# Substitutions in a nanobody designed against SCO1/2

The target is protein SCO1/2 from Sphingomonadaceae, or possibly one domain of it: MNLPRIALLSLLLSLGPVLAGCDKTPPAEPPLAGSSIGGPFTLIDQQGKTVRASDFAGKYRIVYFGYTYCPDVCPVDMQNIGGGMAKLRPTDPDLARKVAVIFISLDPERDTPDVVGKFVSAFGPDIIGLTGSAKAIDAAAKEYKVFYKKAQPEGASGYLINHSNAAYLMGPQGEPIALLSADESPQAVADELRKWVQ

The starting nanobody is: EVQLLESGGGLVQPGGSLRLSCAASGRTIEGLILAWFRQAPGKERELVSEIFGDDPPIYADSVKGRFTISRDNSKNTLYLQMNSLKPEDTAVYYCNAINLGHGGIGVYWGQGTLVTVSS

Predicted structure:
């Protein structure tokens, strides 16, 4: 075993093992590069039109899984995503045109095309709201590693869905790029888009 | 915040074996997407293997049948058993974790451990 070479590499990396955050990733590569996140889907948009993942070839995509009955987290995340796009349009219009914003429902029973359409329209122009059969939605969620499960809180008049709250930035070939900080602010989303969208 | 620390790398002859470990701290590894990546000199970083939930593990074609990913939730540790090692396996191996849920959505990387396969 060549301990001097291992020790040298360890010494170069050991000066900062305790981190303030997530920035141990090499700066030259997207954080999700090579990950298995992503894949095909076939869903229905707010106009009732069939939409496939391949329809977005050549465009970056913000993909967010949620549901319209979500009481707080999904609306906040979607507001930050829409707000981030709104910040980019006047300052970086070419960049903004390269990005599609896609909301995918996890709740086919309540989220009809019309319901999803009304929901996404609150967060900005041109946001694509997708729904579909339970099977098609489950297949899409599995491709993106999204966990979701119905929950009936005590005293609730309906069900909620516990789910992953990640906002994915996907590249022009559908490859995973990064997780966006949709839980922080519109500015954080805009800054991350400037960083990765080329 | 998740911190990942790899160990078990070293120099080994072709046909040999090594077991890599990735000790996690800051939170439990249960529910994370866990992976090993590697980067050979002059090449892009590539996925070696991934494990998530109860799904079958994913392996790069170049390592199928020779490498086995596993995790031990009680020790908060991810493993890579590497058998029948070849010179082409020479790389820095990185542990990776992705949290898509509670406890800080993010992508986390270890600092890497060097594996050299040479006679």
């Amino acid at each position: 075993m060549n301990l001097p070479r291992i020790a040298l590499l360890s010494l170069l990396l050991s000066l900062g093992p305790v981190l303030a955050g997530c920035d141990k990733t090499p700066p030259a590569e997207p954080p999700l590069a090579g990950s298995s996140i992503g894949g095909p889907f076939t869903l229905i948009d707010q106009q009732g039109k069939t939409v496939r993942a391949s329809d977005f070839a050549g465009k970056y995509r913000i993909v967010y899984f949620g549901y319209t009955y979500c009481p707080d987290v999904c609306p906040v995340d979607m507001q930050n995503i829409g707000g981030g796009m709104a910040k980019l349009r006047p300052t970086d219009p070419d960049l903004a045109r390269k990005v599609a914003v896609i909301f995918i429902s996890l709740d086919p029973e309540r989220d009809t095309p019309d319901v999803v359409g009304k929901f996404v329209s609150a967060f900005g122009p041109d946001i694509i709201g997708l729904t579909g059969s339970a099977k098609a939605i489950d297949a899409a969620a599995k491709e993106y590693k999204v966990f979701y499960k119905k929950a009936q809180p005590e005293g609730a008049s309906g069900y909620l869905i516990n789910h992953s709250n990640a906002a994915y930035l996907m590249g022009p070939q559908g490859e995973p790029i990064a997780l966006l900080s949709a839980d922080e602010s519109p500015q954080a989303v805009a800054d991350e888009l400037r960083k990765w969208v080329q | 915040e998740v911190q990942l620390l790899e160990s078990g790398g070293g120099l080994v002859q072709p046909g040999g074996s090594l077991r890599l470990s990735c000790a996690a701290s800051g939170r439990t590894i249960e529910g994370l997407i866990l992976a090993w990546f590697r980067q050979a000199p002059g090449k892009e970083r590539e996925l070696v293997s991934e494990i998530f939930g109860d799904d079958p593990p994913i392996y790069a074609d170049s390592v199928k049948g020779r490498f086995t990913i596993s995790r031990d939730n009680s020790k908060n540790t991810l493993y890579l058993q590497m058998n029948s090692l070849k010179p082409e396996d020479t790389a820095v191996y990185y542990c990776n974790a992705i949290n898509l849920g509670h406890g800080g959505i993010g992508v986390y990387w270890g600092q890497g451990t060097l594996v050299t396969v040479s006679s």

The nanobody initially spans the target's loop around P31 to I37, the loops holding K145 and N165, and strand residues Y168 and L179. Numbering runs sequentially along each chain, with no antibody scheme. Every structure and binding outcome here is computed, and none is measured. Each mutant is made from and compared with the parent sequence, the best design up to that point.

## I98L+G106N

Is I98L+G106N likely to harm binding? Yes, the predicted loss is large. In CDR3, I98 rests against target L32 and I37, while G106 grazes target L179. The mutant has no reliable pose. Leucine's different branching may fit poorly, or the loop may need glycine's flexibility, but the pair cannot be separated.

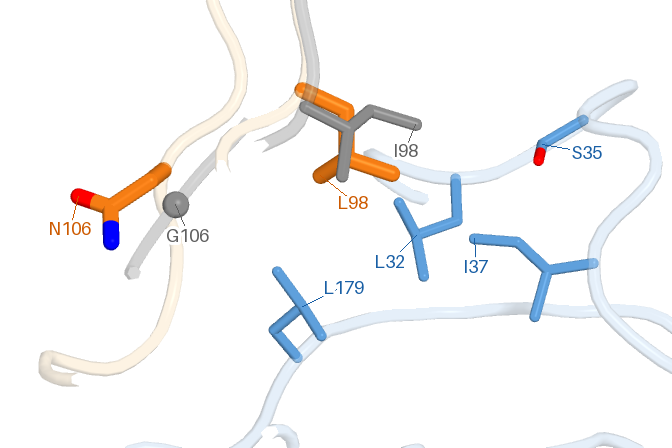
I98L+G106N near target L32, I37 and L179, with old side chains gray, new ones orange and target residues blue. Dashes in these pictures mark polar contacts in a single prediction; some don't hold up in repeat predictions, and the text doesn't count them.

## I33W+L100R

Could I33W+L100R weaken the interaction? Yes, it likely weakens it greatly. CDR1's I33 lies against target I37 and K145, and CDR3's L100 against target K145, A166, Y168 and L179. The mutant cannot be placed with confidence. Both replacements are larger, and arginine brings positive charge near a lysine, so crowding or repulsion could be responsible.

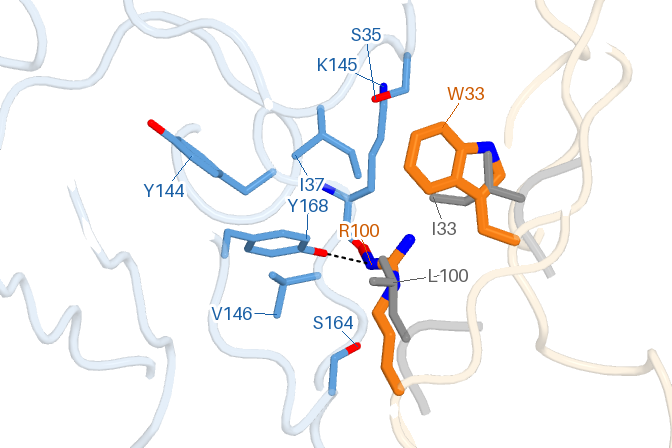
I33W+L100R with target I37, K145 and Y168.

## F52Y+I105H

Can F52Y+I105H out-bind the parent sequence? Yes, it is predicted to. In CDR2, Y52 keeps phenylalanine's packing on target K145 and adds a hydrogen bond to its backbone. In CDR3, H105 gives up isoleucine's contact with target L179, stays against N165 and A166, and hydrogen-bonds to N165. Either new bond might help, so neither substitution earns sole credit. Both are carried forward.

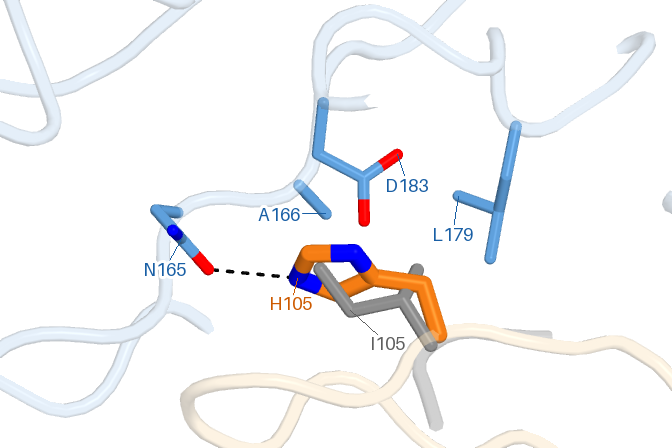
I105H with target N165, A166 and L179.

## L100Y

Is L100Y likely to be harmful? Yes, predicted binding falls sharply. The parent's L100 sits among target K145, Y168 and L179, with its backbone hydrogen-bonded to S164. Tyrosine leaves no dependable pose, which suggests that this space cannot take a long, rigid ring.

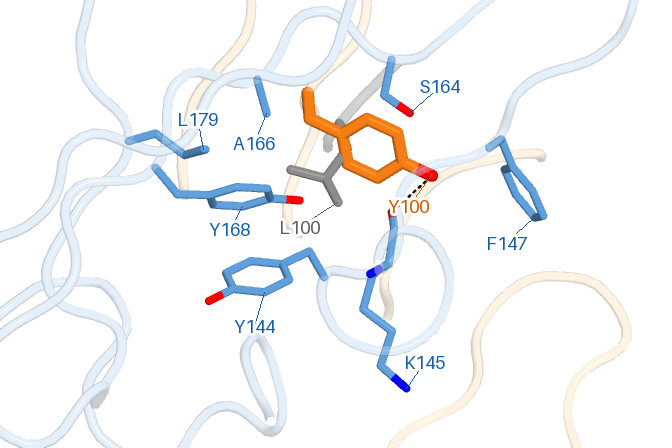
L100Y with target K145, S164, Y168 and L179.

## G101S

Could G101S weaken binding? Probably not; it should stay similar. G101 only brushes target N165, and serine makes no lasting contact, although the neighboring binder residue H102 now meets target V73 and N165. The position seems to have room for a small side chain. The parent sequence is retained.

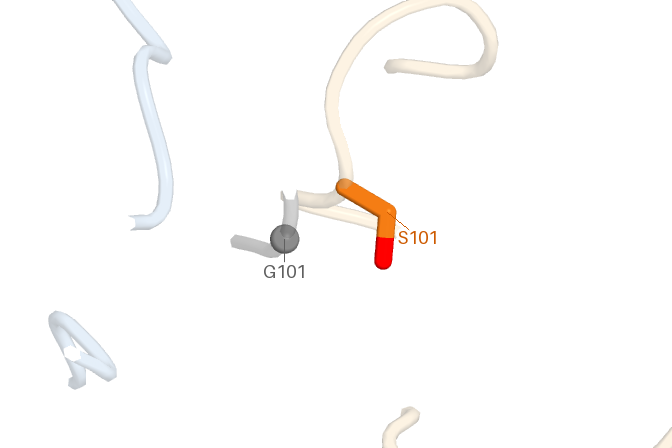
G101S, with no target residue near enough to be drawn.

## Y52P+I58F

Can Y52P+I58F beat the parent sequence? No, it is predicted to fall far short. Proline loses Y52's packing and hydrogen bond at target K145. I58 lightly touches target S36 and K145, while F58 holds no consistent contact. The salt bridge from binder E50 to K145 also disappears. CDR2's weaker hold on this lysine plausibly explains the drop, though either substitution could contribute.

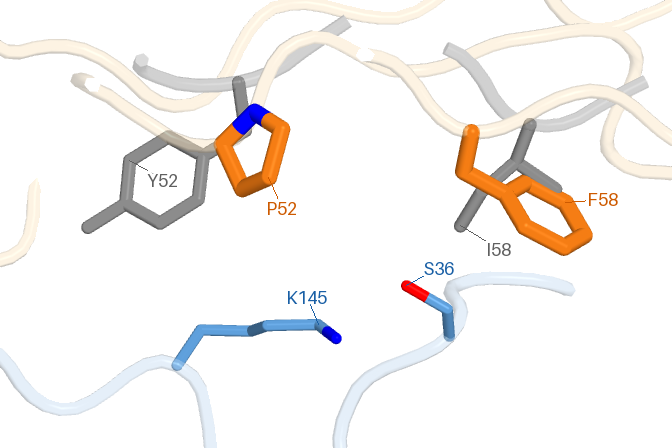
Y52P+I58F with target S36 and K145.

## I98E

Is I98E likely to hurt binding? Yes, severely, according to the prediction. Isoleucine's contact with target L32 and I37 gives way to an uncertain pose. Those hydrocarbon side chains offer a carboxylate nothing in exchange for the water it would shed, so this spot probably needs a nonpolar residue.

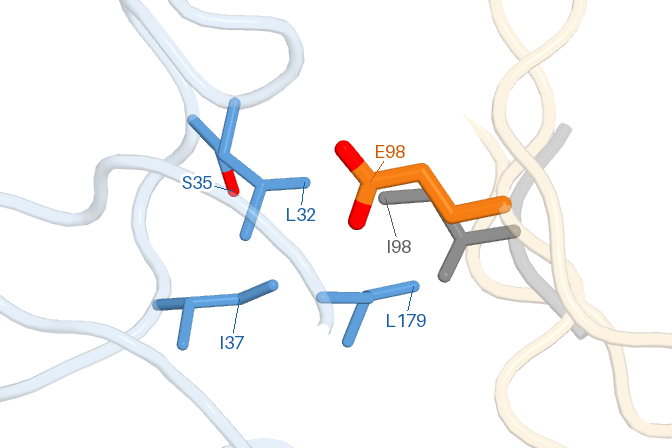
I98E with target L32 and I37.

## L100T+V107M

Could L100T+V107M loosen the interaction? Yes, a large weakening is expected. L100 contacts target K145, Y168 and L179, and CDR3's V107 nestles against target P31, L32 and L179. No convincing complex emerges for the mutant. Threonine may be too short to reach its neighbors, or methionine too long for valine's place.

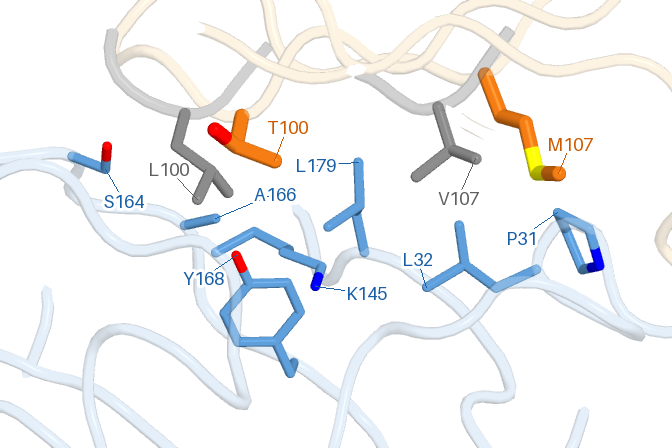
L100T+V107M with target P31, L32, Y168 and L179.

## E50H+G106F

Can E50H+G106F outdo the parent sequence? No, its predicted binding is far poorer. CDR2's E50 hydrogen-bonds to target S36 and forms a salt bridge with K145, while G106 skims target L179. The mutant's placement is unreliable. Histidine removes the negative charge and phenylalanine adds bulk where there was no side chain, and either could be costly.

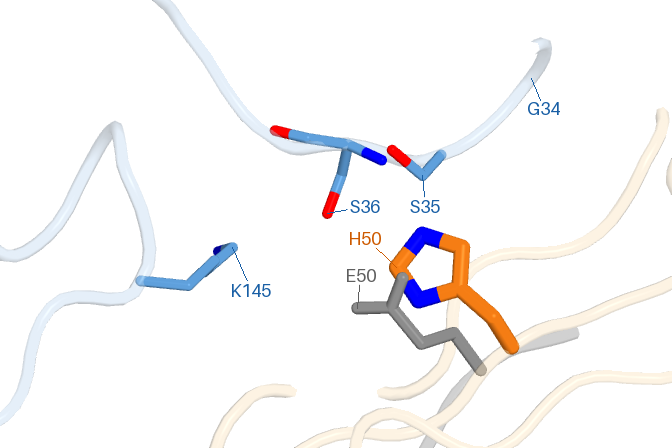
E50H with target S36 and K145.

## E50I+Y52D

Is E50I+Y52D likely to damage binding? Yes, the computed penalty is large. Both original residues engage target K145, and the mutant has no trustworthy pose. Isoleucine cannot make E50's polar bonds, and aspartate lacks Y52's ring. A negative charge at position 52 apparently cannot make up for these losses.

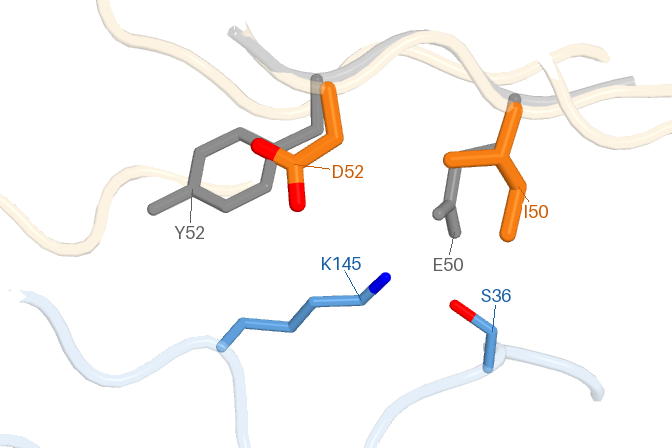
E50I+Y52D laid onto the parent's pose, with target S36 and K145.

## I33P

Could I33P weaken the interaction? Yes, it likely does so by a wide margin. Isoleucine packs against target I37 and K145, whereas proline only grazes K145. Elsewhere, binder L100 gains a backbone hydrogen bond with target N165, and binder H102 meets V73 and N165. These gains seem unable to offset the lost packing, and proline may also distort CDR1.

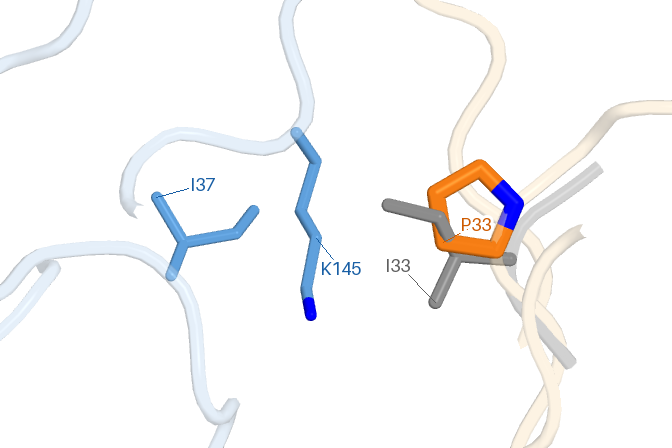
I33P with target I37 and K145.

## V107Q

Can V107Q out-bind the parent sequence? No, it is predicted to trail far behind. Valine sits against target P31, L32 and L179, and with glutamine the pose becomes doubtful. A longer, polar side chain probably suits this nonpolar patch poorly.

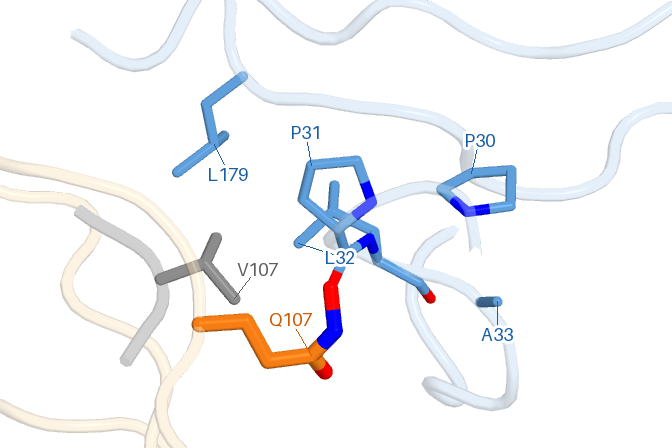
V107Q with target P31, L32 and L179.

## E50N

Is E50N likely to impair binding? Yes, a steep decline is predicted. E50's bonds to target S36 and K145 give way to an unsettled pose. Asparagine can still form hydrogen bonds, but it is shorter and neutral. This lone substitution suggests that glutamate's charge, reach or both matter.

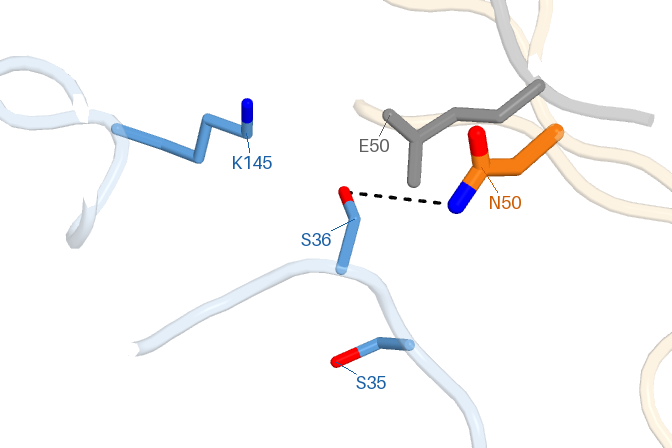
E50N with target S36 and K145.

## L100N+G101S

Could L100N+G101S weaken binding? That is unlikely; it should strengthen it greatly. Leucine's largely nonpolar contacts are replaced by hydrogen bonds from N100 to target Y168 and the backbone of K145, plus backbone-to-backbone bonds with N165 and A166. S101, much like glycine, touches the target only lightly, at S164 and N165. Binder Y52 and H102 also gain hydrogen bonds, to target F147 and N165 respectively.

Since G101S alone is predicted to be neutral, asparagine is the likelier cause, though the two may cooperate. Its amide, on a side chain about leucine's size, can apparently reach polar groups that leucine leaves unused. Both substitutions are carried forward.

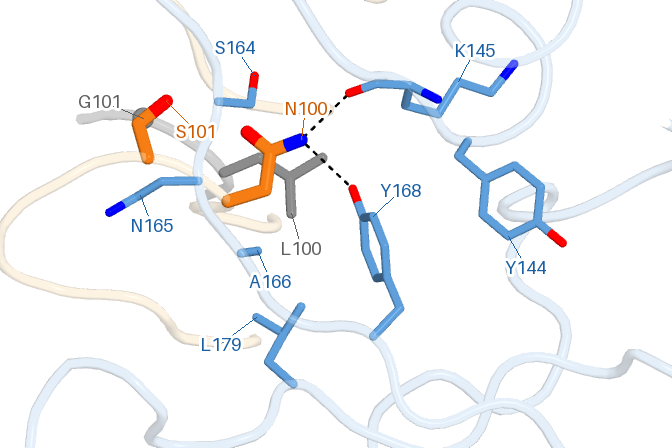
L100N+G101S with target K145, N165, A166 and Y168.

## Y52F

Can Y52F surpass the parent sequence? Yes, the prediction favors it. Removing the hydroxyl costs hydrogen bonds to the backbone of target K145 and F147, but the ring now packs across K145, V146 and F147. Binder N100 gains packing on target Y168, and binder H102 gains a hydrogen bond to D77 and contact with D183. Binder H105 lets go of N165 and A166.

Broader ring contact and a resettled CDR3 may outweigh the lost bonds. Tyrosine's earlier gain came alongside I105H and so never establishes a need for the hydroxyl. F52 is carried forward.

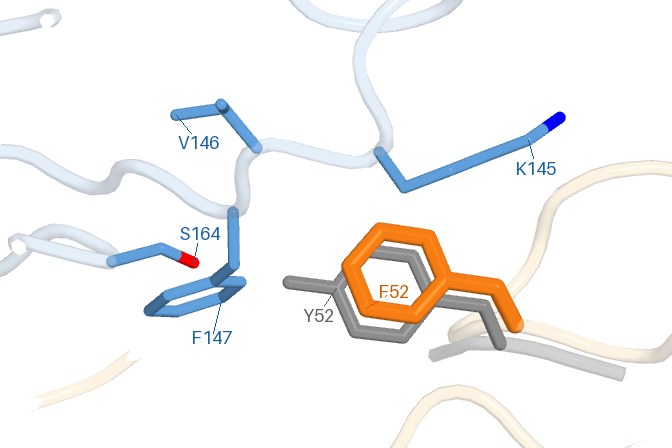
Y52F with target K145, V146 and F147.

## E50T+H102R

Is E50T+H102R likely to be harmful? Yes, predicted binding is weaker. Threonine loses E50's salt bridge to target K145 and merely brushes S36. R102 stays against target N165 and D183, adds V73 and forms a salt bridge with D77, but loses histidine's hydrogen bonds with N165. Binder D55 also gains a salt bridge with target K142. The new charge pairs apparently fail to repay the losses, and arginine's own effect remains unknown.

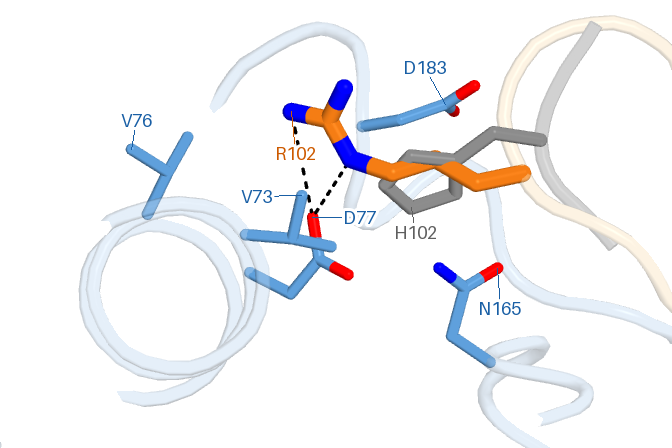
H102R with target V73, D77, N165 and D183.

## The final design

The best design carries L100N+G101S+I105H, with position 52 back at phenylalanine: EVQLLESGGGLVQPGGSLRLSCAASGRTIEGLILAWFRQAPGKERELVSEIFGDDPPIYADSVKGRFTISRDNSKNTLYLQMNSLKPEDTAVYYCNAINNSHGGHGVYWGQGTLVTVSS

Its modelled interface is confident, and it is predicted to bind far better than the starting nanobody.

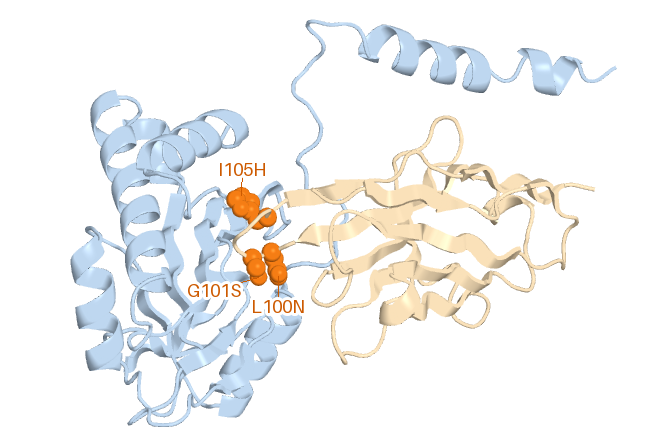
The whole final complex, with the target pale blue, the binder pale orange and side chains that differ from the start as orange spheres.

## What this target wants

Around target K145, the predictions favor glutamate at binder position 50 to pair with the charge and bond to S36, phenylalanine at 52 to cover K145 through F147, and isoleucine at 33 to pack against K145 and I37. At the nonpolar patch around target P31 and L32, they favor the compact, branched I98 and V107.

In the middle of CDR3, they favor polar residues that fit. N100 hydrogen-bonds to target S164, Y168 and nearby backbone, H102 to D77 and N165, and H105 ends up bonded to S181 and resting on L179. The histidines' individual contributions are not isolated, and position 101 tolerates glycine or serine.

The predictions argue against replacing E50, putting proline at 33, placing a bulky ring at 100, or bringing charged or polar groups to 98 and 107. Keeping G106 is the cautious choice, although its replacements appear only in double mutants.